The target is an ASCH domain-containing protein from the bacterial candidate phyla. The site combines a helical stretch, rich in aromatic and charged side chains, with neighbouring strands and loops.

Target sequence: MIHELKLQPAPFNAITAGTKGIECRLYDEKRQQIQLGDTLIFKRNPELEQTISAEVIGLLRYPTFSALFADFSPQMFGGESVEALEKLIYSFYSKEDEAKFGVLGIRIRLVD

Starting antibody Fv: VH: QVQLVQSGAEVKKPGASVKVSCKASGYSIEYAIINWVRQAPGQGLEWMGWINAAKGLTDYAQKVQGRVTMTADTSTSTAYMDLRSLRSDDTAVYYCARKIGPSEGGGMAVWGQGTTVTVSS VL: DIVMTQTPLSLSVTPGQPASISCKSSQSVLDIFAFKSFYWYLQKPGQPPQLLIYEISNRFSGVPDRFSGSGSGTDFTLKISRVEAEDVGIYYCMQKYLTTFTFGQGTKVEIK

Structure prediction before any mutation:
């Protein structure tokens, strides 16, 4: 299955450079549809002309973002430290949503 | 129904501090991220900070960094915003607000009614 | 610091006519998670603000379909296809940059 994602320049560039190998999200209804082997097509805002393709090579289930961040280097998520990653992600997600849905790490590999 | 109920109006002198409360009904405050937003008379909205009480995390706007502390009391389901070293330009209506739903880009959908803080000599 | 610039600062509209509000950010969002953290709020006279649009273009529950948001990069637009009397108030754009938020200065909409 193919999933398209529109990215701001900075996250797009990090994926293109290969320095970010894991995306993380709540395991909400939308993300429950992602399967191993699926194709992610990233398009660079605002022109949507630059694209890059990646394959989903891992679906990592965790009860919390903190637990996910503890198992990998921060650079895999595009961050500098676990503390910085936690402050950023928990500025978006509440305990209510994290407890209800859990966390998904999406491990990717760029394809040519 | 999710509601946020704020404390009453305050009049303060320059140099004092004020502590505004925001009580959550219909859920425990620890399950939410509470934002604080103020509005000076005749002026626009200014974001002040947020608290994620369950994670022990806060962040504050640069303009008020060092003068503001945001806390929560889970036993009373109440968030607090404490602003110290008050100046006349801190005169404003102070709002608490939170998002609803799991969307990572969800906006502040539930707002308190506001608390008027007046700083005058 | 991010500056959000709204234009126009005020506008008077005949009922039933369209309105358009522009919001320009001084800097594109830098978000390693690629979240769409752009919003529109309406503050009616004597009331707290209310959420209209989140994630650039998603109408919040109960918001009429005459409201639409669009944009990318640093340029965003709110359109009201047919202004009604209940639409009077001050409209604010808002953007999240990393862990912090910034509002635009507001656009006052009046019925003439």
């Amino acid at each position: 299955m193919i999933h398209e994602l529109k990215l701001q320049p900075a996250p797009f560039n990090a994926i293109t450079a290969g320095t970010k190998g894991i995306e993380c999200r709540l395991y909400d209804e939308k993300r429950q549809q992602i399967q191993l082997g699926d194709t992610l097509i990233f398009k660079r805002n605002p022109e949507l002309e630059q694209t890059i393709s990646a394959e989903v090579i891992g679906l990592l289930r965790y009860p919390t973002f903190s637990a996910l961040f503890a198992d990998f280097s921060p650079q895999m998520f595009g961050g500098e430290s676990v503390e910085a990653l936690e402050k950023l992600i928990y500025s978006f997600y509440s305990k209510e949503d994290e407890a209800k849905f859990g966390v998904l790490g999406i491990r990717i590999r760029l394809v040519d | 129904q999710v509601q946020l109920v704020q404390s009453g109006a305050e009049v303060k002198k320059p140099g004092a501090s004020v502590k505004v409360s925001c009580k959550a009904s219909g859920y425990s405050i620890e399950y939410a991220i509470i934002n604080w937003v103020r509005q000076a008379p005749g002026q626009g909205l200014e974001w002040m900070g947020w608290i994620n009480a369950a994670k022990g995390l806060t962040d504050y706007a640069q303009k008020v960094q060092g003068r503001v502390t945001m806390t929560a009391d889970t036993s009373t389901s109440t968030a607090y915003m404490d602003l110290r070293s008050l100046r006349s330009d801190d005169t404003a209506v102070y709002y608490c607000a939170r998002k609803i739903g799991p969307s990572e880009g969800g906006g502040m959908a539930v707002w308190g009614q506001g608390t008027t803080v007046t700083v005058s000599s | 610091d991010i500056v959000m610039t709204q234009t126009p600062l005020s506008l008077s509209v005949t009922p039933g006519q369209p309105a358009s509000i522009s919001c320009k950010s001084s800097q594109s969002v830098l978000d390693i998670f690629a979240f769409k953290s752009f919003y529109w709020y309406l503050q009616k006279p004597g009331q707290p603000p209310q959420l209209l649009i989140y994630e650039i273009s998603n109408r919040f529950s109960g918001v009429p379909d005459r409201f639409s948001g669009s944009g990318s990069g640093t340029d965003f637009t709110l359109k009201i296809s047919r202004v009604e009397a209940e639409d009077v108030g001050i409209y604010y754009c808002m953007q999240k940059y990393l862990t912090t938020f910034t509002f635009g200065q507001g656009t006052k909409v009046e019925i003439k």

Numbering is sequential along each chain. Binder residues are marked HC (heavy chain) or LC (light chain), and unmarked residues are the target's. All structures and effects on binding here are computed, not measured in a laboratory. Each variant is built on and compared with the reference, the best design so far.

LC Ala34, in CDR-L1, rests against Leu7. What does LC Ala34→Asp do?

Prediction: Computed binding goes up sharply, and this variant becomes the reference. The binder shifts, and the aspartate forms salt bridges with Lys6, Lys30 and Arg31. A negative charge probably suits this basic patch.

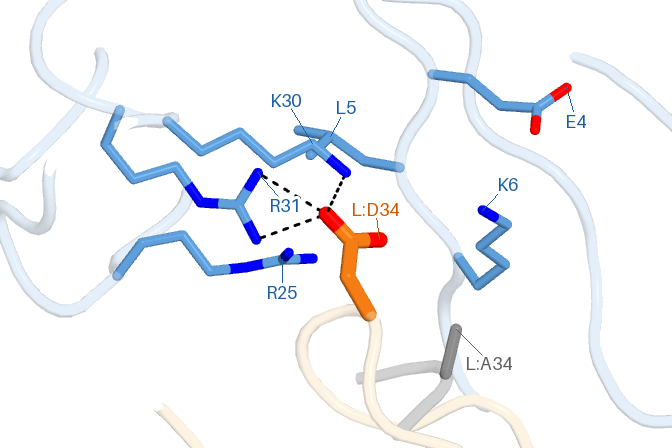
LC Ala34→Asp near Lys6, Lys30 and Arg31, with the old binder laid onto the new pose, the old side chain gray, the new one orange and target residues blue. Each close-up shows one of several predicted models, with close polar atoms joined by dashes; the text goes by what most predictions agree on, which may be fewer bonds.

HC Ala32 grazes Ser94, while HC Ser103 has no stable contact. How do HC Ala32→Arg and HC Ser103→Lys fare together?

Prediction: The pair is predicted to impair binding and is dropped. In a shifted pose, the arginine pairs with Glu96 while HC Arg98 loses that partner, so one salt bridge may simply replace another.

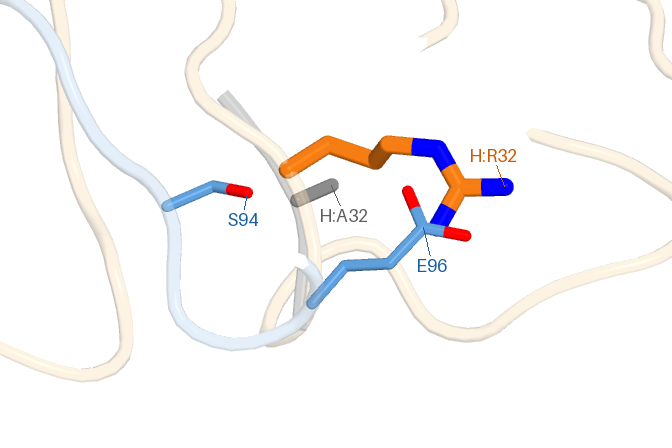
HC Ala32→Arg beside Ser94 and Glu96.

HC Gly106, in CDR-H3, makes no lasting contact. LC Asp31 pairs with Lys6, and its backbone hydrogen-bonds to Asn45. What follows from HC Gly106→Asn with LC Asp31→Glu?

Prediction: This variant is expected to be a stronger binder and becomes the reference. The asparagine lies against Phe92 and hydrogen-bonds to its backbone, while the glutamate keeps the aspartate's contacts. That points to the asparagine, though neither mutation is tested alone.

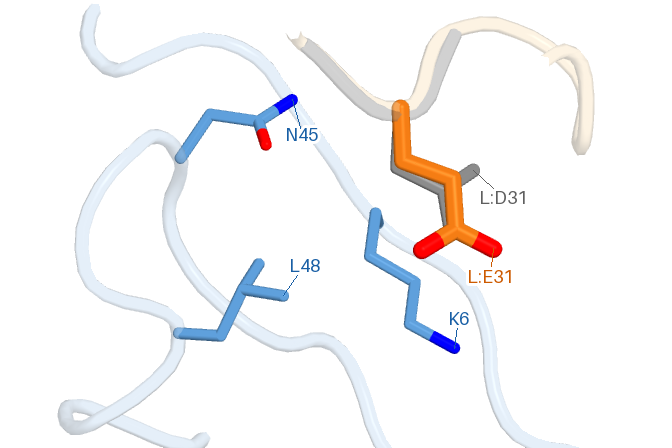
LC Asp31→Glu with Lys6, Asn45 and Leu48.

HC Arg98 pairs with Glu96, HC Pro102 meets Leu26, Asp97 and Phe101, and LC Leu98 touches Gln8. What about HC Arg98→Thr, HC Pro102→Ile and LC Leu98→Ile?

Prediction: Computed binding is about level, so the reference stays. The salt bridge disappears, HC Ile102 adds contact with Tyr93, and LC Ile98 only skims the target. Losses and gains may cancel.

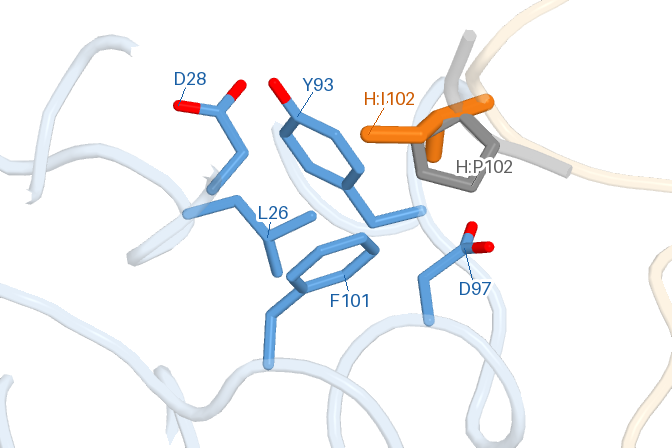
HC Pro102→Ile among Leu26, Tyr93, Asp97 and Phe101.

In CDR-H3, HC Lys99 forms a salt bridge with Asp97, which HC Gly101 brushes. What is the effect of HC Lys99→Thr and HC Gly101→Asn?

Prediction: The variant is less likely to bind, by the model, and is set aside. Threonine has no stable contact and asparagine still only brushes Asp97, so the lost charge pair is a plausible cause.

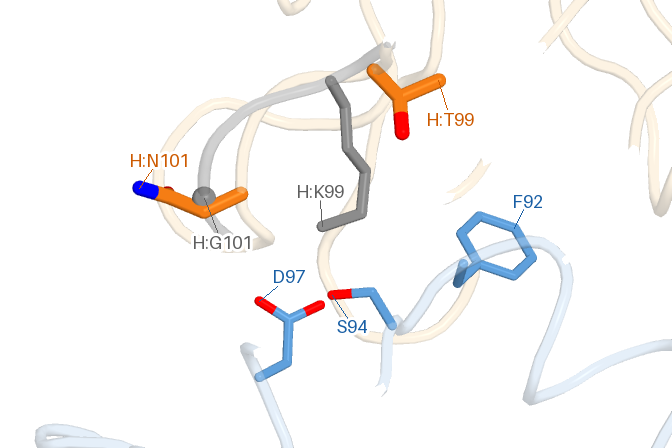
HC Lys99→Thr and HC Gly101→Asn near Phe92, Ser94 and Asp97.

LC Thr99, in CDR-L3, nestles against Lys87, Leu88 and Ser91. How does LC Thr99→Tyr compare?

Prediction: Computed binding goes down, and threonine stays. Tyrosine reaches Lys87 and Leu88 but loses Ser91, suggesting that a small side chain fits this helix face better.

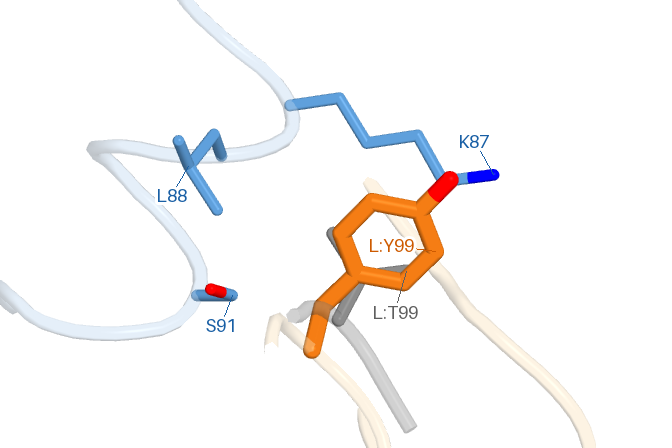
LC Thr99→Tyr beside Lys87, Leu88 and Ser91.

LC Asp34 now forms salt bridges with Arg25, Lys30 and Arg31. What happens with LC Asp34→Trp?

Prediction: The mutation is predicted to be harmful and is not kept. Tryptophan leans on Arg31 but cannot form salt bridges. Aspartate outranks both a small and a large neutral residue here, so charge appears to matter more than bulk.

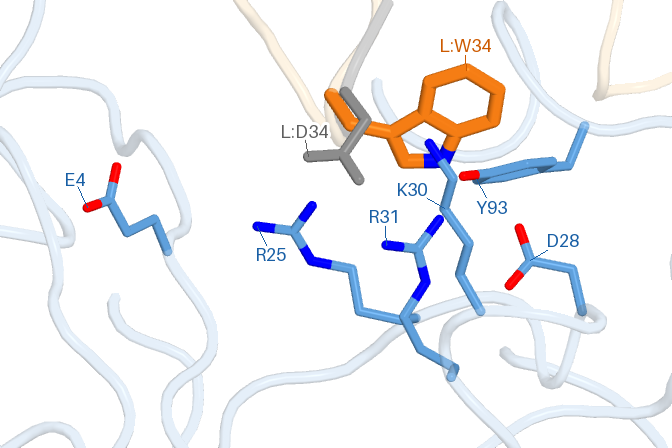
LC Asp34→Trp with Arg25, Lys30 and Arg31.

HC Asn52, in CDR-H2, touches Tyr90 and hydrogen-bonds to the backbones of Tyr90 and Tyr93. What does HC Asn52→Ile do?

Prediction: A much weaker binder is expected, so asparagine remains. Isoleucine still touches Tyr90, but its side chain cannot hydrogen-bond, and CDR-H1 loses contacts with Ser94 and Lys95. The amide probably anchors this part of the interface.

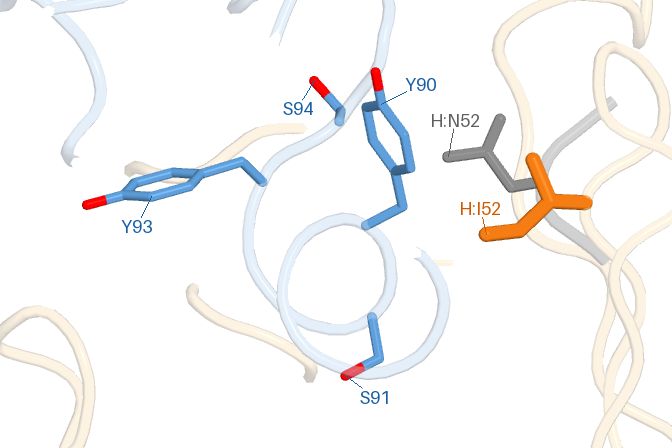
HC Asn52→Ile near Tyr90, Ser91, Tyr93 and Ser94.

HC Leu57 lies against Glu86 and Tyr90, HC Gly101 grazes Asp97, and HC Asn106 bonds to the Phe92 backbone. How do HC Leu57→Gln, HC Gly101→Lys and HC Asn106→Thr fare?

Prediction: Computed binding drops steeply, and the reference holds. Glutamine meets Lys87 instead, lysine finds no steady partner, and threonine touches Phe92 without the hydrogen bond. Lost packing and lost bonding could both contribute.

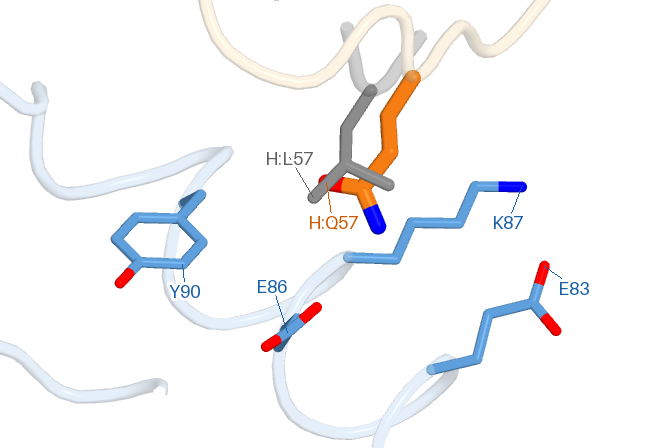
HC Leu57→Gln with Glu86, Lys87 and Tyr90.

HC Tyr31 rests on Lys95 and Glu96, its backbone bonding to Ser94 and Glu96. HC Ile29 and LC Val29 lack stable contacts. What comes of HC Ile29→Val, HC Tyr31→Asp and LC Val29→Leu?

Prediction: Together they are predicted to improve binding, and all are carried forward. Aspartate keeps the backbone bonds but sits near the like-charged Glu96, valine makes no lasting contact, and leucine skims Pro46. These contacts do not explain the gain, though a salt bridge from HC Lys55 to Glu98 and extra CDR-L1 packing may help.

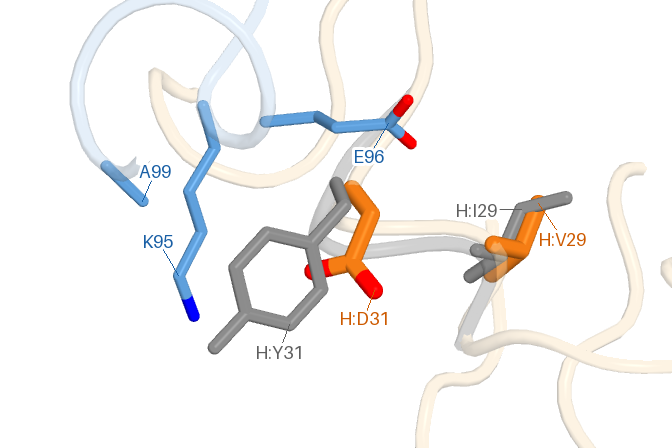
HC Tyr31→Asp and HC Ile29→Val with Lys95, Glu96 and Ala99.

HC Asp31 holds Ser94 and Glu96 through its backbone, and LC Ser37 lightly touches Phe92. What do HC Asp31→Gly and LC Ser37→Arg bring?

Prediction: By the model, the variant is far less likely to bind, and it is dropped. Glycine keeps the backbone bonds and arginine presses on Phe92, but CDR-L1 loses packing against Leu48 and Leu88. Arginine may crowd its loop, or glycine may loosen CDR-H1.

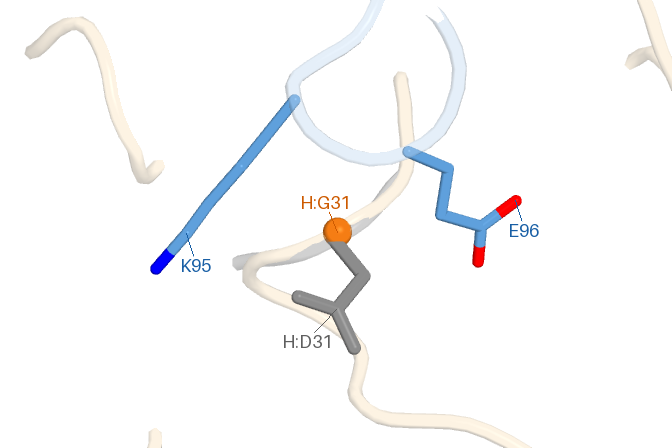
HC Asp31→Gly beside Lys95 and Glu96.

LC Phe35 sits against Phe92 and Tyr93, whereas HC Glu104 and LC Phe38 have no steady partner in the reference. What about HC Glu104→Ser, LC Phe35→Leu and LC Phe38→Leu?

Prediction: The set is predicted to be harmless, but it does not displace the reference. LC Leu35 keeps Phe92 and loses Tyr93, and the other positions stay unengaged. A smaller hydrophobic side chain seems adequate here.

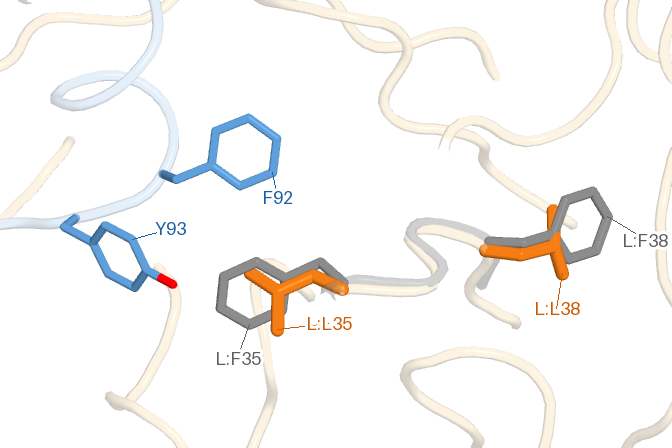
LC Phe35→Leu and LC Phe38→Leu with Phe92 and Tyr93.

HC Asp31 makes its backbone bonds, while LC Leu98 now skims Gln8, Leu88, Ser91 and Phe92. How does HC Asp31→Tyr with LC Leu98→Lys turn out?

Prediction: The pair is predicted to impair binding severely and is discarded. The binder shifts, tyrosine again rests on Lys95 and Glu96, and lysine grazes Leu88 and Ser91. Since earlier references carry this tyrosine, a charge near hydrophobic Leu88 is the likelier cause, though it is not tested alone.

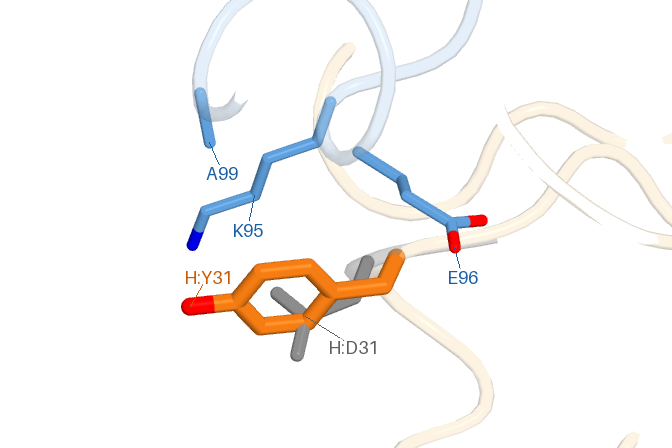
HC Asp31→Tyr near Lys95, Glu96 and Ala99.

HC Pro102 meets Leu26, Asp97 and Phe101, HC Glu104 is unengaged, and HC Asn106 now touches Phe92 without a hydrogen bond. What follows from HC Pro102→Ala, HC Glu104→Ser and HC Asn106→Ser?

Prediction: Computed binding hardly moves, and the reference stays. HC Ala102 and HC Ser106 make only glancing contacts, and HC Ser104 finds no partner, suggesting that this stretch of CDR-H3 tolerates smaller side chains.

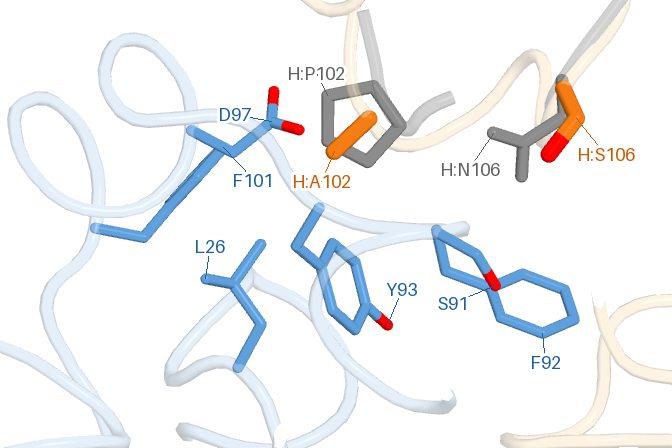
HC Pro102→Ala and HC Asn106→Ser with Leu26, Phe92, Asp97 and Phe101.

HC Leu57 contacts Glu86 and Tyr90, HC Gly101 brushes Asp97, and LC Leu30 lies on Asn45 and Pro46. What is the effect of HC Leu57→Asn, HC Gly101→Asp and LC Leu30→Lys?

Prediction: This variant is expected to be a far weaker binder and is not kept. Aspartate gains a salt bridge with Lys100, but asparagine retains only Tyr90 and lysine turns to Gln8. Losing the leucines' packing may outweigh the new charge pair.

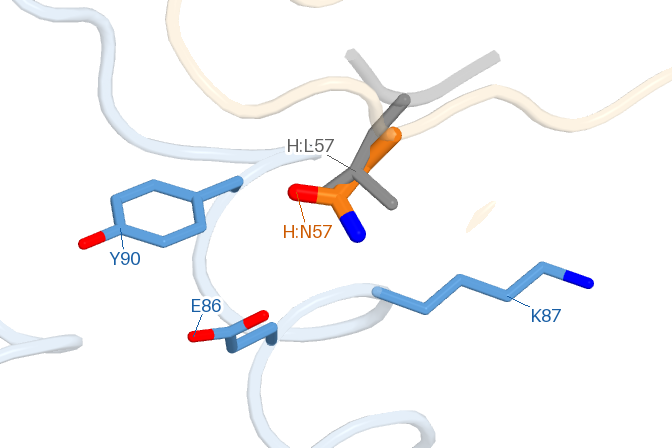
HC Leu57→Asn beside Glu86, Lys87 and Tyr90.

The best design overall carries HC Ile29→Val, HC Tyr31→Asp, HC Gly106→Asn, LC Val29→Leu, LC Asp31→Glu and LC Ala34→Asp. It is predicted to bind far better than the start, and its interface is modelled with confidence.

Final Fv: VH: QVQLVQSGAEVKKPGASVKVSCKASGYSVEDAIINWVRQAPGQGLEWMGWINAAKGLTDYAQKVQGRVTMTADTSTSTAYMDLRSLRSDDTAVYYCARKIGPSEGNGMAVWGQGTTVTVSS VL: DIVMTQTPLSLSVTPGQPASISCKSSQSLLEIFDFKSFYWYLQKPGQPPQLLIYEISNRFSGVPDRFSGSGSGTDFTLKISRVEAEDVGIYYCMQKYLTTFTFGQGTKVEIK

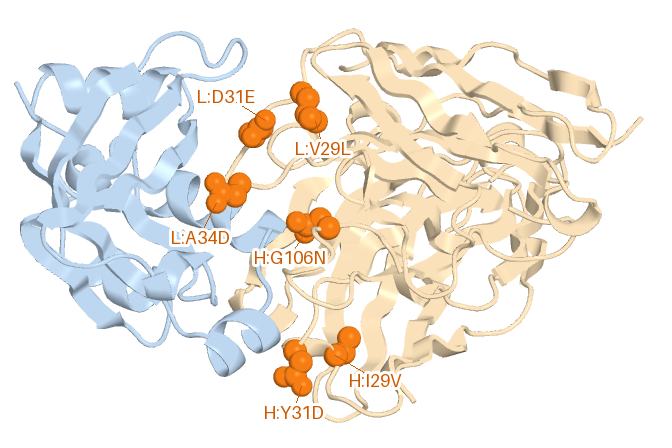
The final complex, with the target pale blue, the binder pale orange and side chains that differ from the start as orange spheres.

The predictions most clearly favor an acidic residue at LC 34 facing Lys30 and Arg31, a hydrogen-bonding asparagine at HC 52 against the Tyr90 and Tyr93 backbones, and a compact residue at LC 99 beside Ser91. In the model, LC Ile32, LC Phe33 and LC Phe35 supply hydrophobic cover around Phe92. Less certainly, because the mutations come in groups, the predictions favor lysine at HC 99 opposite Asp97 and leucines at HC 57 and LC 30, while leaving latitude at HC 102 and HC 104. They argue against bulky aromatics at LC 34 and LC 99, a hydrophobic replacement at HC 52 and, tentatively, positive charges at LC 37 and LC 98.